Mutating a minibinder against a HicB family antitoxin

A lysine partway along one of the target's strands stands out in this site, a long, positively charged side chain among mostly oily neighbours. The target is a HicB family antitoxin from a toxin-antitoxin system, and its partner here was a 94-residue minibinder. Every gain, loss and tie below, like every structure, was computed rather than measured.

Target sequence: MAEKQYNTKVSLTTTATDNRNRQYKFNIEFYIFAEGDRQIAYCPSLDLSTSGASFNDAVSAFYECFQLYIETCVDNGTLFDDLVAHGWKITQRTLRAPAFSTLLKKPELKHLVNSGIGFEKIVAPAQIAMA

Starting binder: MSEERDEIEEIFIRYGFTIKPSERFGGRPAISVRLAWNKNGVLYVVDVEEVPAEEIIKVLEEKVEEYGKIDEELGEELKETIEEVKAIIEVYLQ

The predicted pose of the binder on its target:
């Protein structure tokens, strides 16, 4: 129970390799739930998932996965195309995920909601430095 | 240098939702929800356990008024949560 207190310092910085140094702010929403003896971290707005042996391990693994996803997209020059393909909106240096009602249509989130197993939803701000 | 301005943004942590048939209520769907907000070092918690799906919205709306008096932003977050709960109920009852 004490391990669930999340006054956690979270800073996601992607070093831009290109020419503009623009920064975008966004919130990351992801879900933690048990599957067997593992904890699953699932982000429906990016279709990212990972796992860990504990709640904290799953959260840590998710941030590593998220960092890698963003860095790869930035390196390939595809970040905004990938986000738009997932339904994100880009407005005035802000990245906004699809609305909850839209995400709930995804089979994985719908199944989670209907499963009765319960889940923890985490909302955390993140910032990415872009060139 | 702006080292003293390198502050962590506040993290909102929302806890889980469960909707499932309840033996206590004769098989009717019931919702358990625990919501937590961390704002300025203070943790605010709404913890509602096993409330029939047809009653949960009224229970949560009472909290909107209560928390809105404490802090308008907390009230607005709970309103958004209510809309999410409504969407979950709709999906579950299809």
């Amino acid at each position: 129970m004490a391990e669930k207190q999340y006054n956690t310092k979270v800073s996601l910085t992607t070093t831009a390799t290109d020419n503009r140094n623009r920064q975008y702010k966004f919130n990351i929403e992801f879900y933690i739930f048990a599957e067997g003896d593992r904890q699953i971290a699932y982000c429906p707005s990016l279709d990212l998932s990972t796992s860990g042996a504990s709640f904290n391990d799953a959260v840590s693994a998710f941030y590593e996965c998220f960092q890698l996803y963003i860095e790869t997209c930035v390196d390939n020059g595809t970040l905004f195309d990938d986000l738009v393909a997932h339904g994100w909106k880009i407005t005035q240096r802000t990245l906004r995920a699809p609305a909850f009602s839209t995400l709930l249509k995804k089979p994985e989130l719908k199944h989670l909601v209907n499963s009765g197993i319960g889940f923890e939803k985490i909302v955390a701000p993140a910032q990415i430095a872009m060139a | 240098m702006s080292e003293e301005r390198d502050e962590i943004e506040e993290i909102f942590i929302r806890y889980g939702f469960t909707i499932k048939p309840s033996e206590r209520f004769g098989g009717r769907p019931a919702i358990s929800v625990r919501l937590a907000w961390n704002k300025n070092g203070v943790l605010y918690v709404v913890d509602v356990e096993e409330v029939p799906a047809e009653e949960i919205i009224k229970v949560l709306e009472e909290k909107v008024e209560e928390y809105g008096k404490i802090d308008e932003e907390l009230g607005e977050e709970l309103k958004e949560t209510i809309e999410e709960v409504k969407a979950i109920i709709e999906v579950y009852l299809q």

At the start, the binder's first strand lay along the target strand carrying that lysine, Lys121, while its third helix rested on target Phe100, Leu104 and Val113. Each design was built on and compared with the best so far, called the reference. All mutations were in the binder, and target residues are labelled as such.

In the starting binder, Ile13 to Asp with Asn38 to Tyr was predicted to reduce binding sharply. Ile13, on the first strand, had packed against target Tyr6, and Asn38, on the second, had hydrogen-bonded to target Asn7. The mutant could not be placed reliably, leaving either mutation a possible cause.

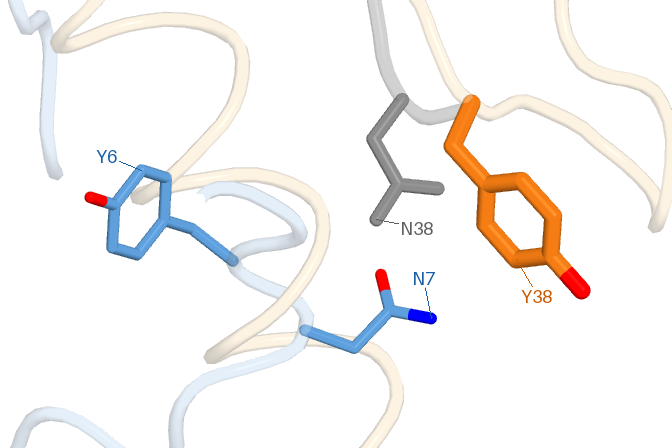
Asn38 to Tyr, overlaid on the earlier pose near target Tyr6 and Asn7, with the old side chain gray, the new one orange and target residues blue. Dashes in these pictures mark polar contacts in a single prediction; a bond that most other predictions lack is treated as absent in the text.

Introduced into the first strand, Phe12 to Glu gave an improved predicted affinity. Phe12 had made a backbone hydrogen bond with target Val123, whereas the glutamate, in a shifted pose, only grazed target Lys9, Ile122 and Val123. Those contacts did not explain the gain, but this design became the reference.

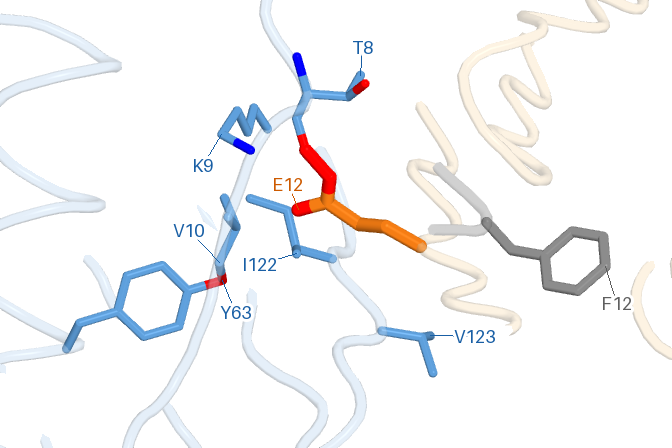
Phe12 to Glu, with target Lys9, Tyr63, Ile122 and Val123.

According to the model, Arg14 to Lys likely enhanced binding greatly. The arginine had rested against target Tyr6 and Phe55. With the pose shifted, the lysine formed a salt bridge to target Glu29, packed against target Lys121 and Val123, and bonded backbone to backbone with that same Lys121 despite their like charges. The backbone bond to target Val123 passed from binder Ile13 to Glu12, and binder Ile11 reached target Val59 and Ile122. The strand seemed to have settled into a better alignment, and Lys14 joined Glu12 in the reference.

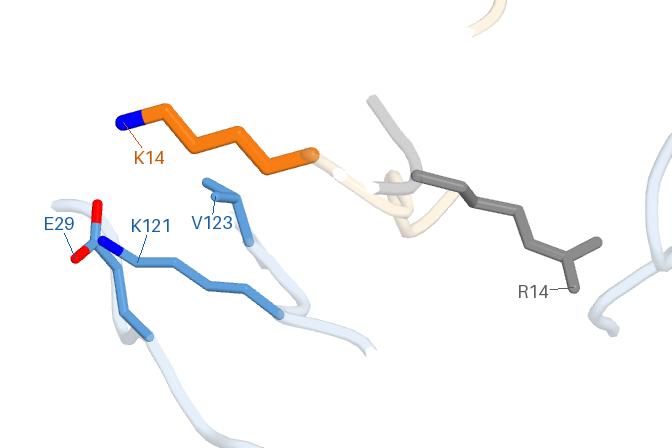
Arg14 to Lys, overlaid on the new pose with target Glu29, Lys121 and Val123.

After Ile13 to Met and Lys14 to Glu, the modelled interface was plausibly much less stable. Ile13 had nestled among target Tyr6, Phe55, Glu120 and Ile122. The binder now sat differently, with both new side chains merely brushing the region around target Val123 and Pro125. Reversing the charge that had paired with target Glu29 may have hurt, as may losing a branched, strand-favoring isoleucine.

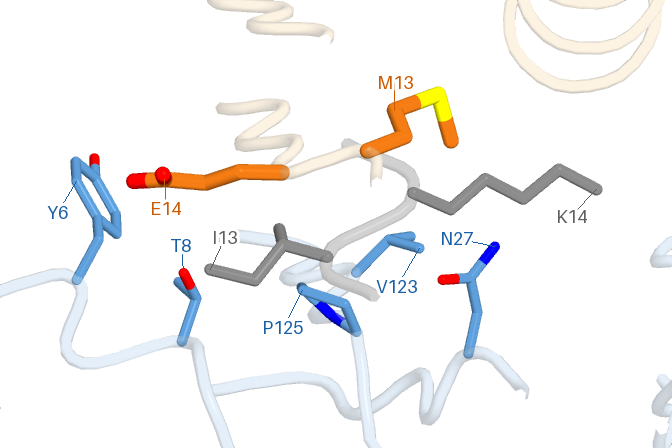
Ile13 to Met and Lys14 to Glu, overlaid on the new pose with target Tyr6, Asn27, Val123 and Pro125.

Judged against the reference, the predicted effect of Tyr15 to Val was a reduction in binding. Valine kept this strand position's backbone bond and packing with target Lys121. However, the pose moved, and binder Ile13 traded target Tyr6, Phe55 and Glu120 for target Val123, suggesting that the tyrosine helped position the strand.

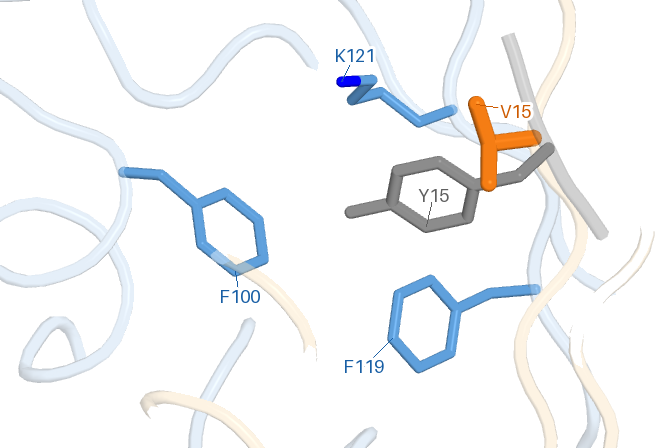
Tyr15 to Val, with target Phe100, Phe119 and Lys121.

In this binder, Thr18 to Ser cut computed binding heavily. Thr18, further along the first strand, had sat against target Gly118, while serine met target Glu120 in a different pose. Threonine's extra methyl group favors strand geometry and may have filled the space beside the glycine.

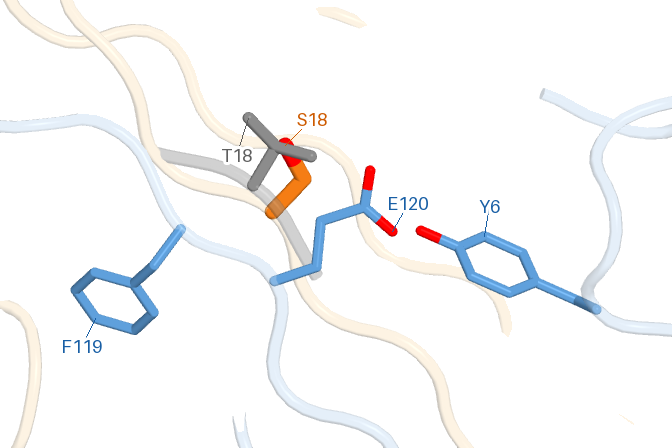
Thr18 to Ser, overlaid on the new pose with target Tyr6, Phe119 and Glu120.

Introduced together, Glu3 to Ser and Glu84 to Leu left the predicted affinity badly compromised. Glu3, in the first helix, had no lasting target contact, but Glu84, in the third, had leaned on target Phe100 and formed a salt bridge with target Lys121. No dependable pose emerged. Losing that charge pair was a plausible cause, though the mutations were not separated.

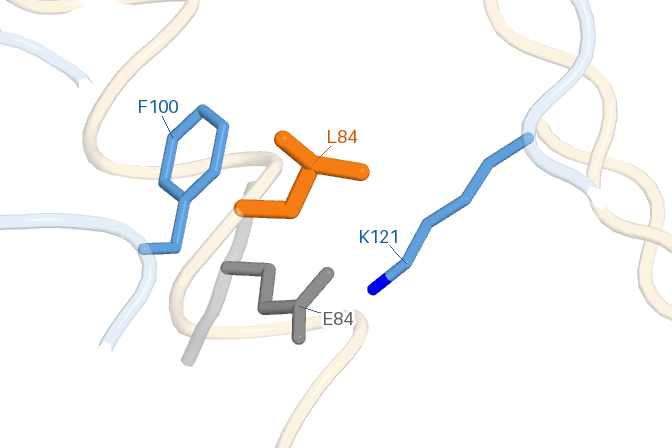
Glu84 to Leu, with target Phe100 and Lys121.

By the model's account, Glu7 to Leu with Glu84 to Asp likely enhanced binding. Position 7, in the first helix, went from no regular contact to a light touch on target Tyr63. The shorter Asp84 kept both the packing on target Phe100 and the salt bridge, and in the shifted pose the charge of binder Lys14 no longer crowded target Lys121. That may have eased repulsion. Neither mutation could be credited alone, and both entered the reference.

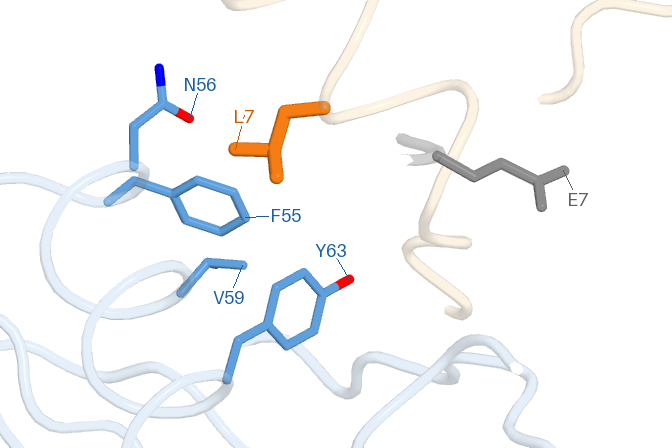
Glu7 to Leu, overlaid on the new pose with target Phe55, Asn56, Val59 and Tyr63.

With Ala87 to Val and Ile88 to Phe, the computed interface was plausibly far less stable. Both third-helix positions stayed on target Phe100, but position 87 exchanged target Ser101 for Leu104, and position 88 exchanged target Leu104 for Phe119. The pose moved, so the added bulk may have pushed an already snug helix out of place.

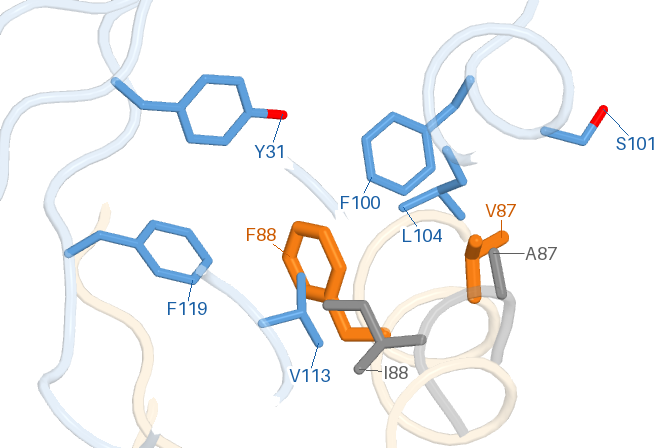
Ala87 to Val and Ile88 to Phe, with target Phe100, Ser101, Leu104, Val113 and Phe119.

The predicted effect of Glu10 to Asp on binding was about neutral. Glu10, at the end of the first helix, had skimmed target Ala124 and Pro125, and aspartate settled against that proline as the pose shifted. A shorter acid apparently offered little here, and the reference stayed.

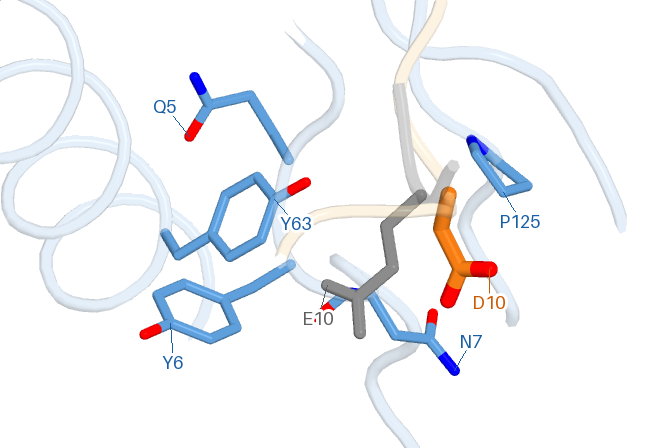
Glu10 to Asp, with target Tyr6, Asn7, Tyr63 and Pro125.

In the binder's loops, Ile11 to Asn with Asn40 to Asp strongly reduced predicted binding. Ile11 had occupied a hydrophobic patch of target Phe55, Val59 and Ile122, whereas asparagine only grazed target Val123 and Pro125 and the neighbouring strand slipped. Position 40 had no persistent contact in either form. A polar group on an oily patch was the likelier problem, though it was not tested alone.

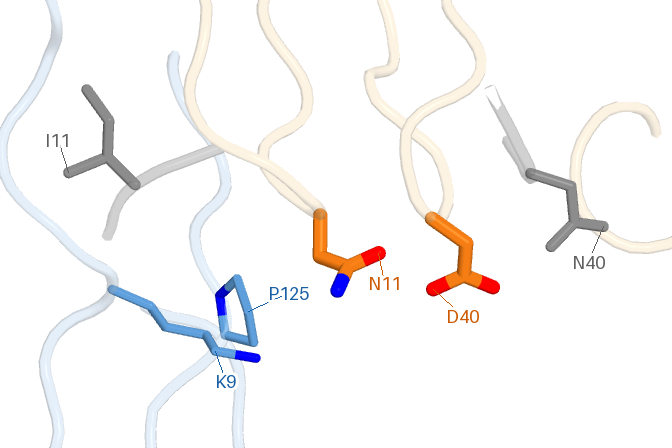
Ile11 to Asn and Asn40 to Asp, overlaid on the new pose with target Lys9 and Pro125.

Placed in the reference, Ile11 to Phe and Asp84 to Trp gave a far lower expected affinity. Phe11 left the hydrophobic patch and scarcely reached target Val123. Trp84 lay against target Phe100, Phe119 and Lys121 but could not form the salt bridge. Either large ring could have displaced the binder, whose Ile13 also lost packing.

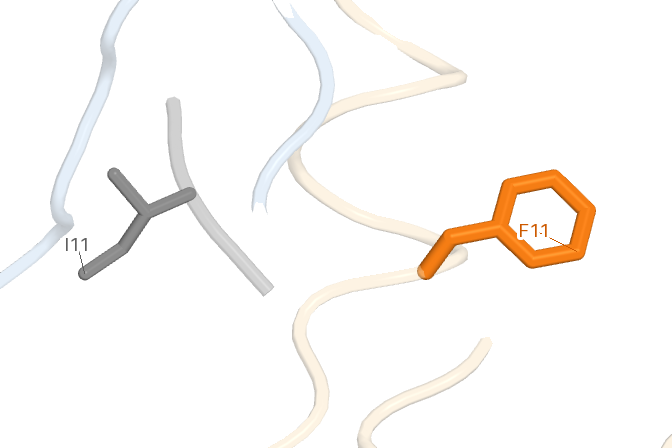
Ile11 to Phe, overlaid on the new pose with no target residue near enough to draw.

Going by the model, Glu4 to Tyr likely diminished binding severely. Glu4, in the first helix, had made no sustained contact with the target, and the mutant's placement was uncertain, so the contacts offered no explanation.

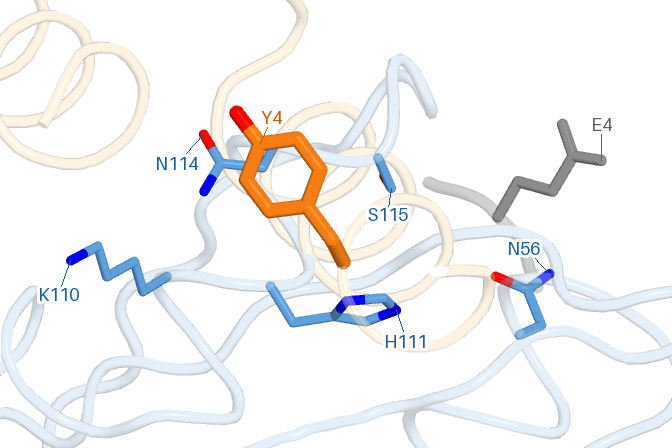
Glu4 to Tyr, overlaid on the earlier pose with target Asn56, Lys110, His111 and Asn114.

After Leu7 to Thr, the modelled interface was plausibly about as stable as before. The faint contact with target Tyr63 vanished, and binder Ile8 picked up target Tyr6. Leucine's touch therefore seemed dispensable, though it remained in the reference.

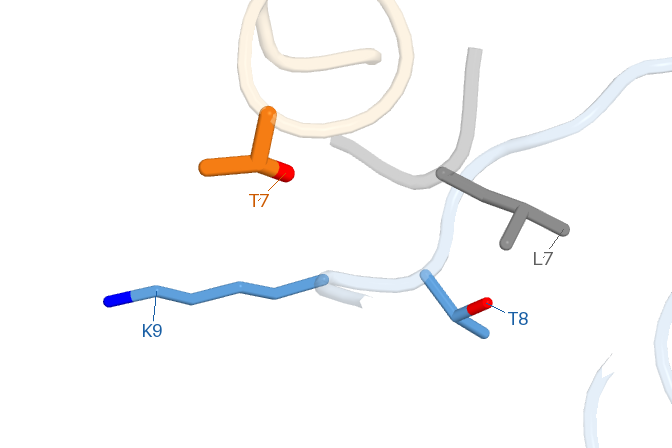
Leu7 to Thr, overlaid on the new pose with target Thr8 and Lys9.

Compared with the reference, Tyr15 to Phe brought a large reduction in predicted binding. The backbone bond and packing with target Lys121 survived, but binder Ile13 came away from target Phe55, Glu120 and Ile122. Both replacements at position 15 lacked the hydroxyl, hinting that it mattered, although the contacts showed neither why nor why valine had cost less.

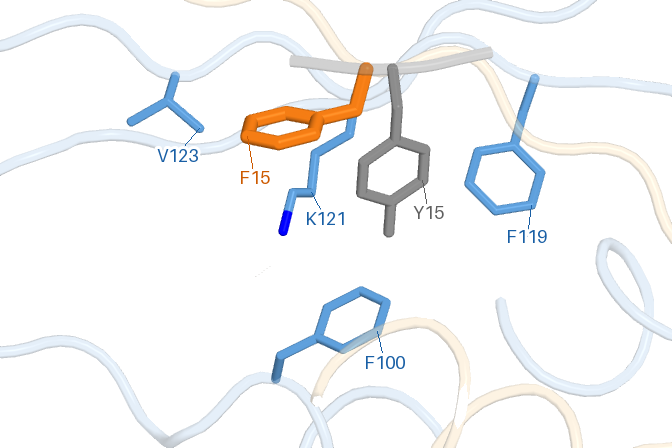
Tyr15 to Phe, with target Phe100, Phe119, Lys121 and Val123.

In the third helix, Asp84 to Val lowered computed binding steeply. Valine still touched target Phe100, but the salt bridge to target Lys121 disappeared, as did binder Lys14's packing on that lysine. This single mutation pointed to the charge as important, consistent with the designs carrying leucine or tryptophan here.

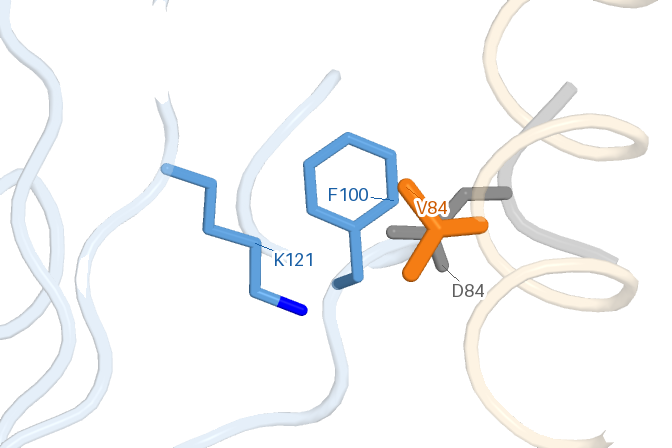
Asp84 to Val, with target Phe100 and Lys121.

Introduced into the first helix, Leu7 to Phe left the predicted affinity roughly conserved. Where leucine had brushed target Tyr63, the ring found no regular partner. Position 7 appeared tolerant, probably because it lay at the fringe of the interface, and the reference was unchanged.

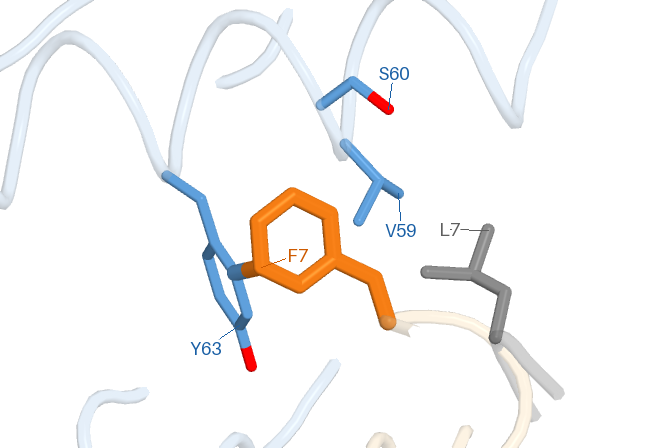
Leu7 to Phe, overlaid on the new pose with target Val59, Ser60 and Tyr63.

The model indicated that Phe17 to Lys likely diminished binding a great deal. Phe17, on the first strand, had held target Phe119 through both a backbone hydrogen bond and packing. The mutant had no trustworthy pose, perhaps because a flexible, charged chain was a poor partner for an aromatic ring.

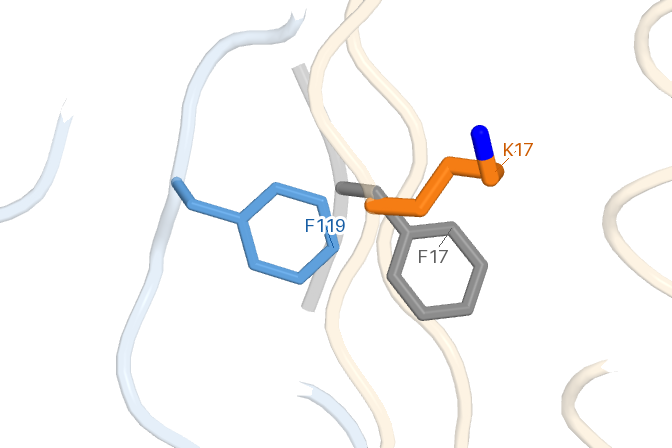
Phe17 to Lys, with target Phe119.

Following Gln94 to Trp, the computed interface was plausibly about as stable as the reference's. The binder's terminal glutamine had just reached target Lys110, and tryptophan made no lasting contact, though binder Val91 gained a backbone hydrogen bond to target Asn114. The chain end seemed to contribute little, and the mutation was not kept.

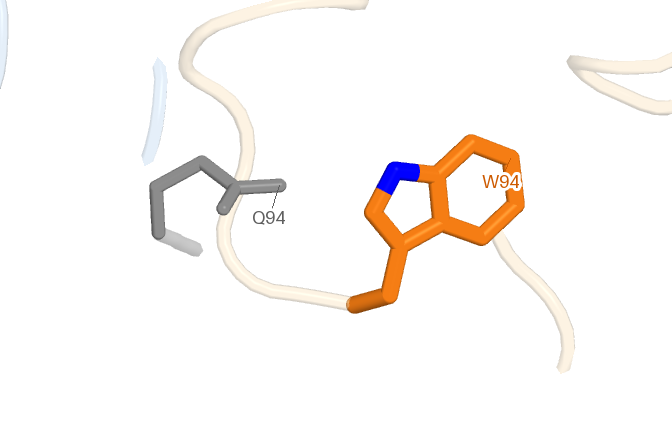
Gln94 to Trp, overlaid on the new pose with no target residue near enough to draw.

The best design overall carried Glu7 to Leu, Phe12 to Glu, Arg14 to Lys and Glu84 to Asp. It was predicted to bind far better than the start, with a confidently modelled interface.

Final binder: MSEERDLIEEIEIKYGFTIKPSERFGGRPAISVRLAWNKNGVLYVVDVEEVPAEEIIKVLEEKVEEYGKIDEELGEELKETIEDVKAIIEVYLQ

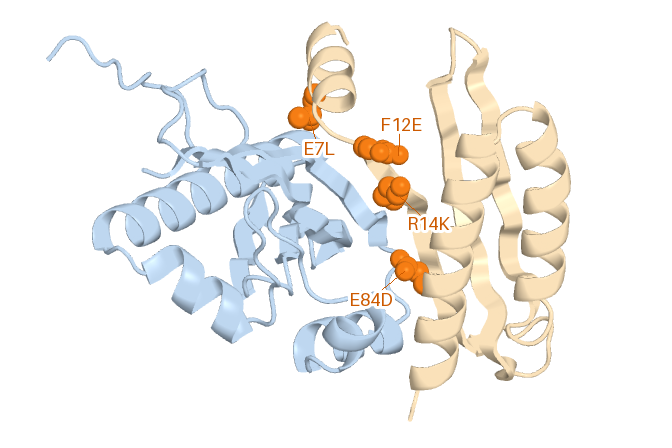
The whole final complex, with the target pale blue, the binder pale orange and the side chains that differ from the start as orange spheres.

The predictions favored a binder strand paired with the target's, with backbone bonds from Glu12 to target Val123, from Lys14 and Tyr15 to target Lys121, and from Phe17 to target Phe119. Along that stretch they preferred isoleucines at 11 and 13 against target Phe55 and Ile122, glutamate over phenylalanine at 12, tyrosine at 15, phenylalanine at 17 and threonine at 18. Lysine beat arginine at 14, although its salt bridge to target Glu29 was not among the final contacts. On the third helix they favored an acid at 84 facing target Lys121, and modestly sized hydrophobic residues at 87 and 88 against target Phe100.

Positions 7, 10 and 94 tolerated the replacements tried, but Glu4 showed that a residue without target contacts could still be sensitive. The predictions argued against removing the charge at 84, adding one at 17, or trimming 15 or 18 even slightly. Less certainly, because the mutations came in pairs, they also disfavored polar or aromatic residues at 11, acids at 13 or 14, and extra bulk at 87 and 88.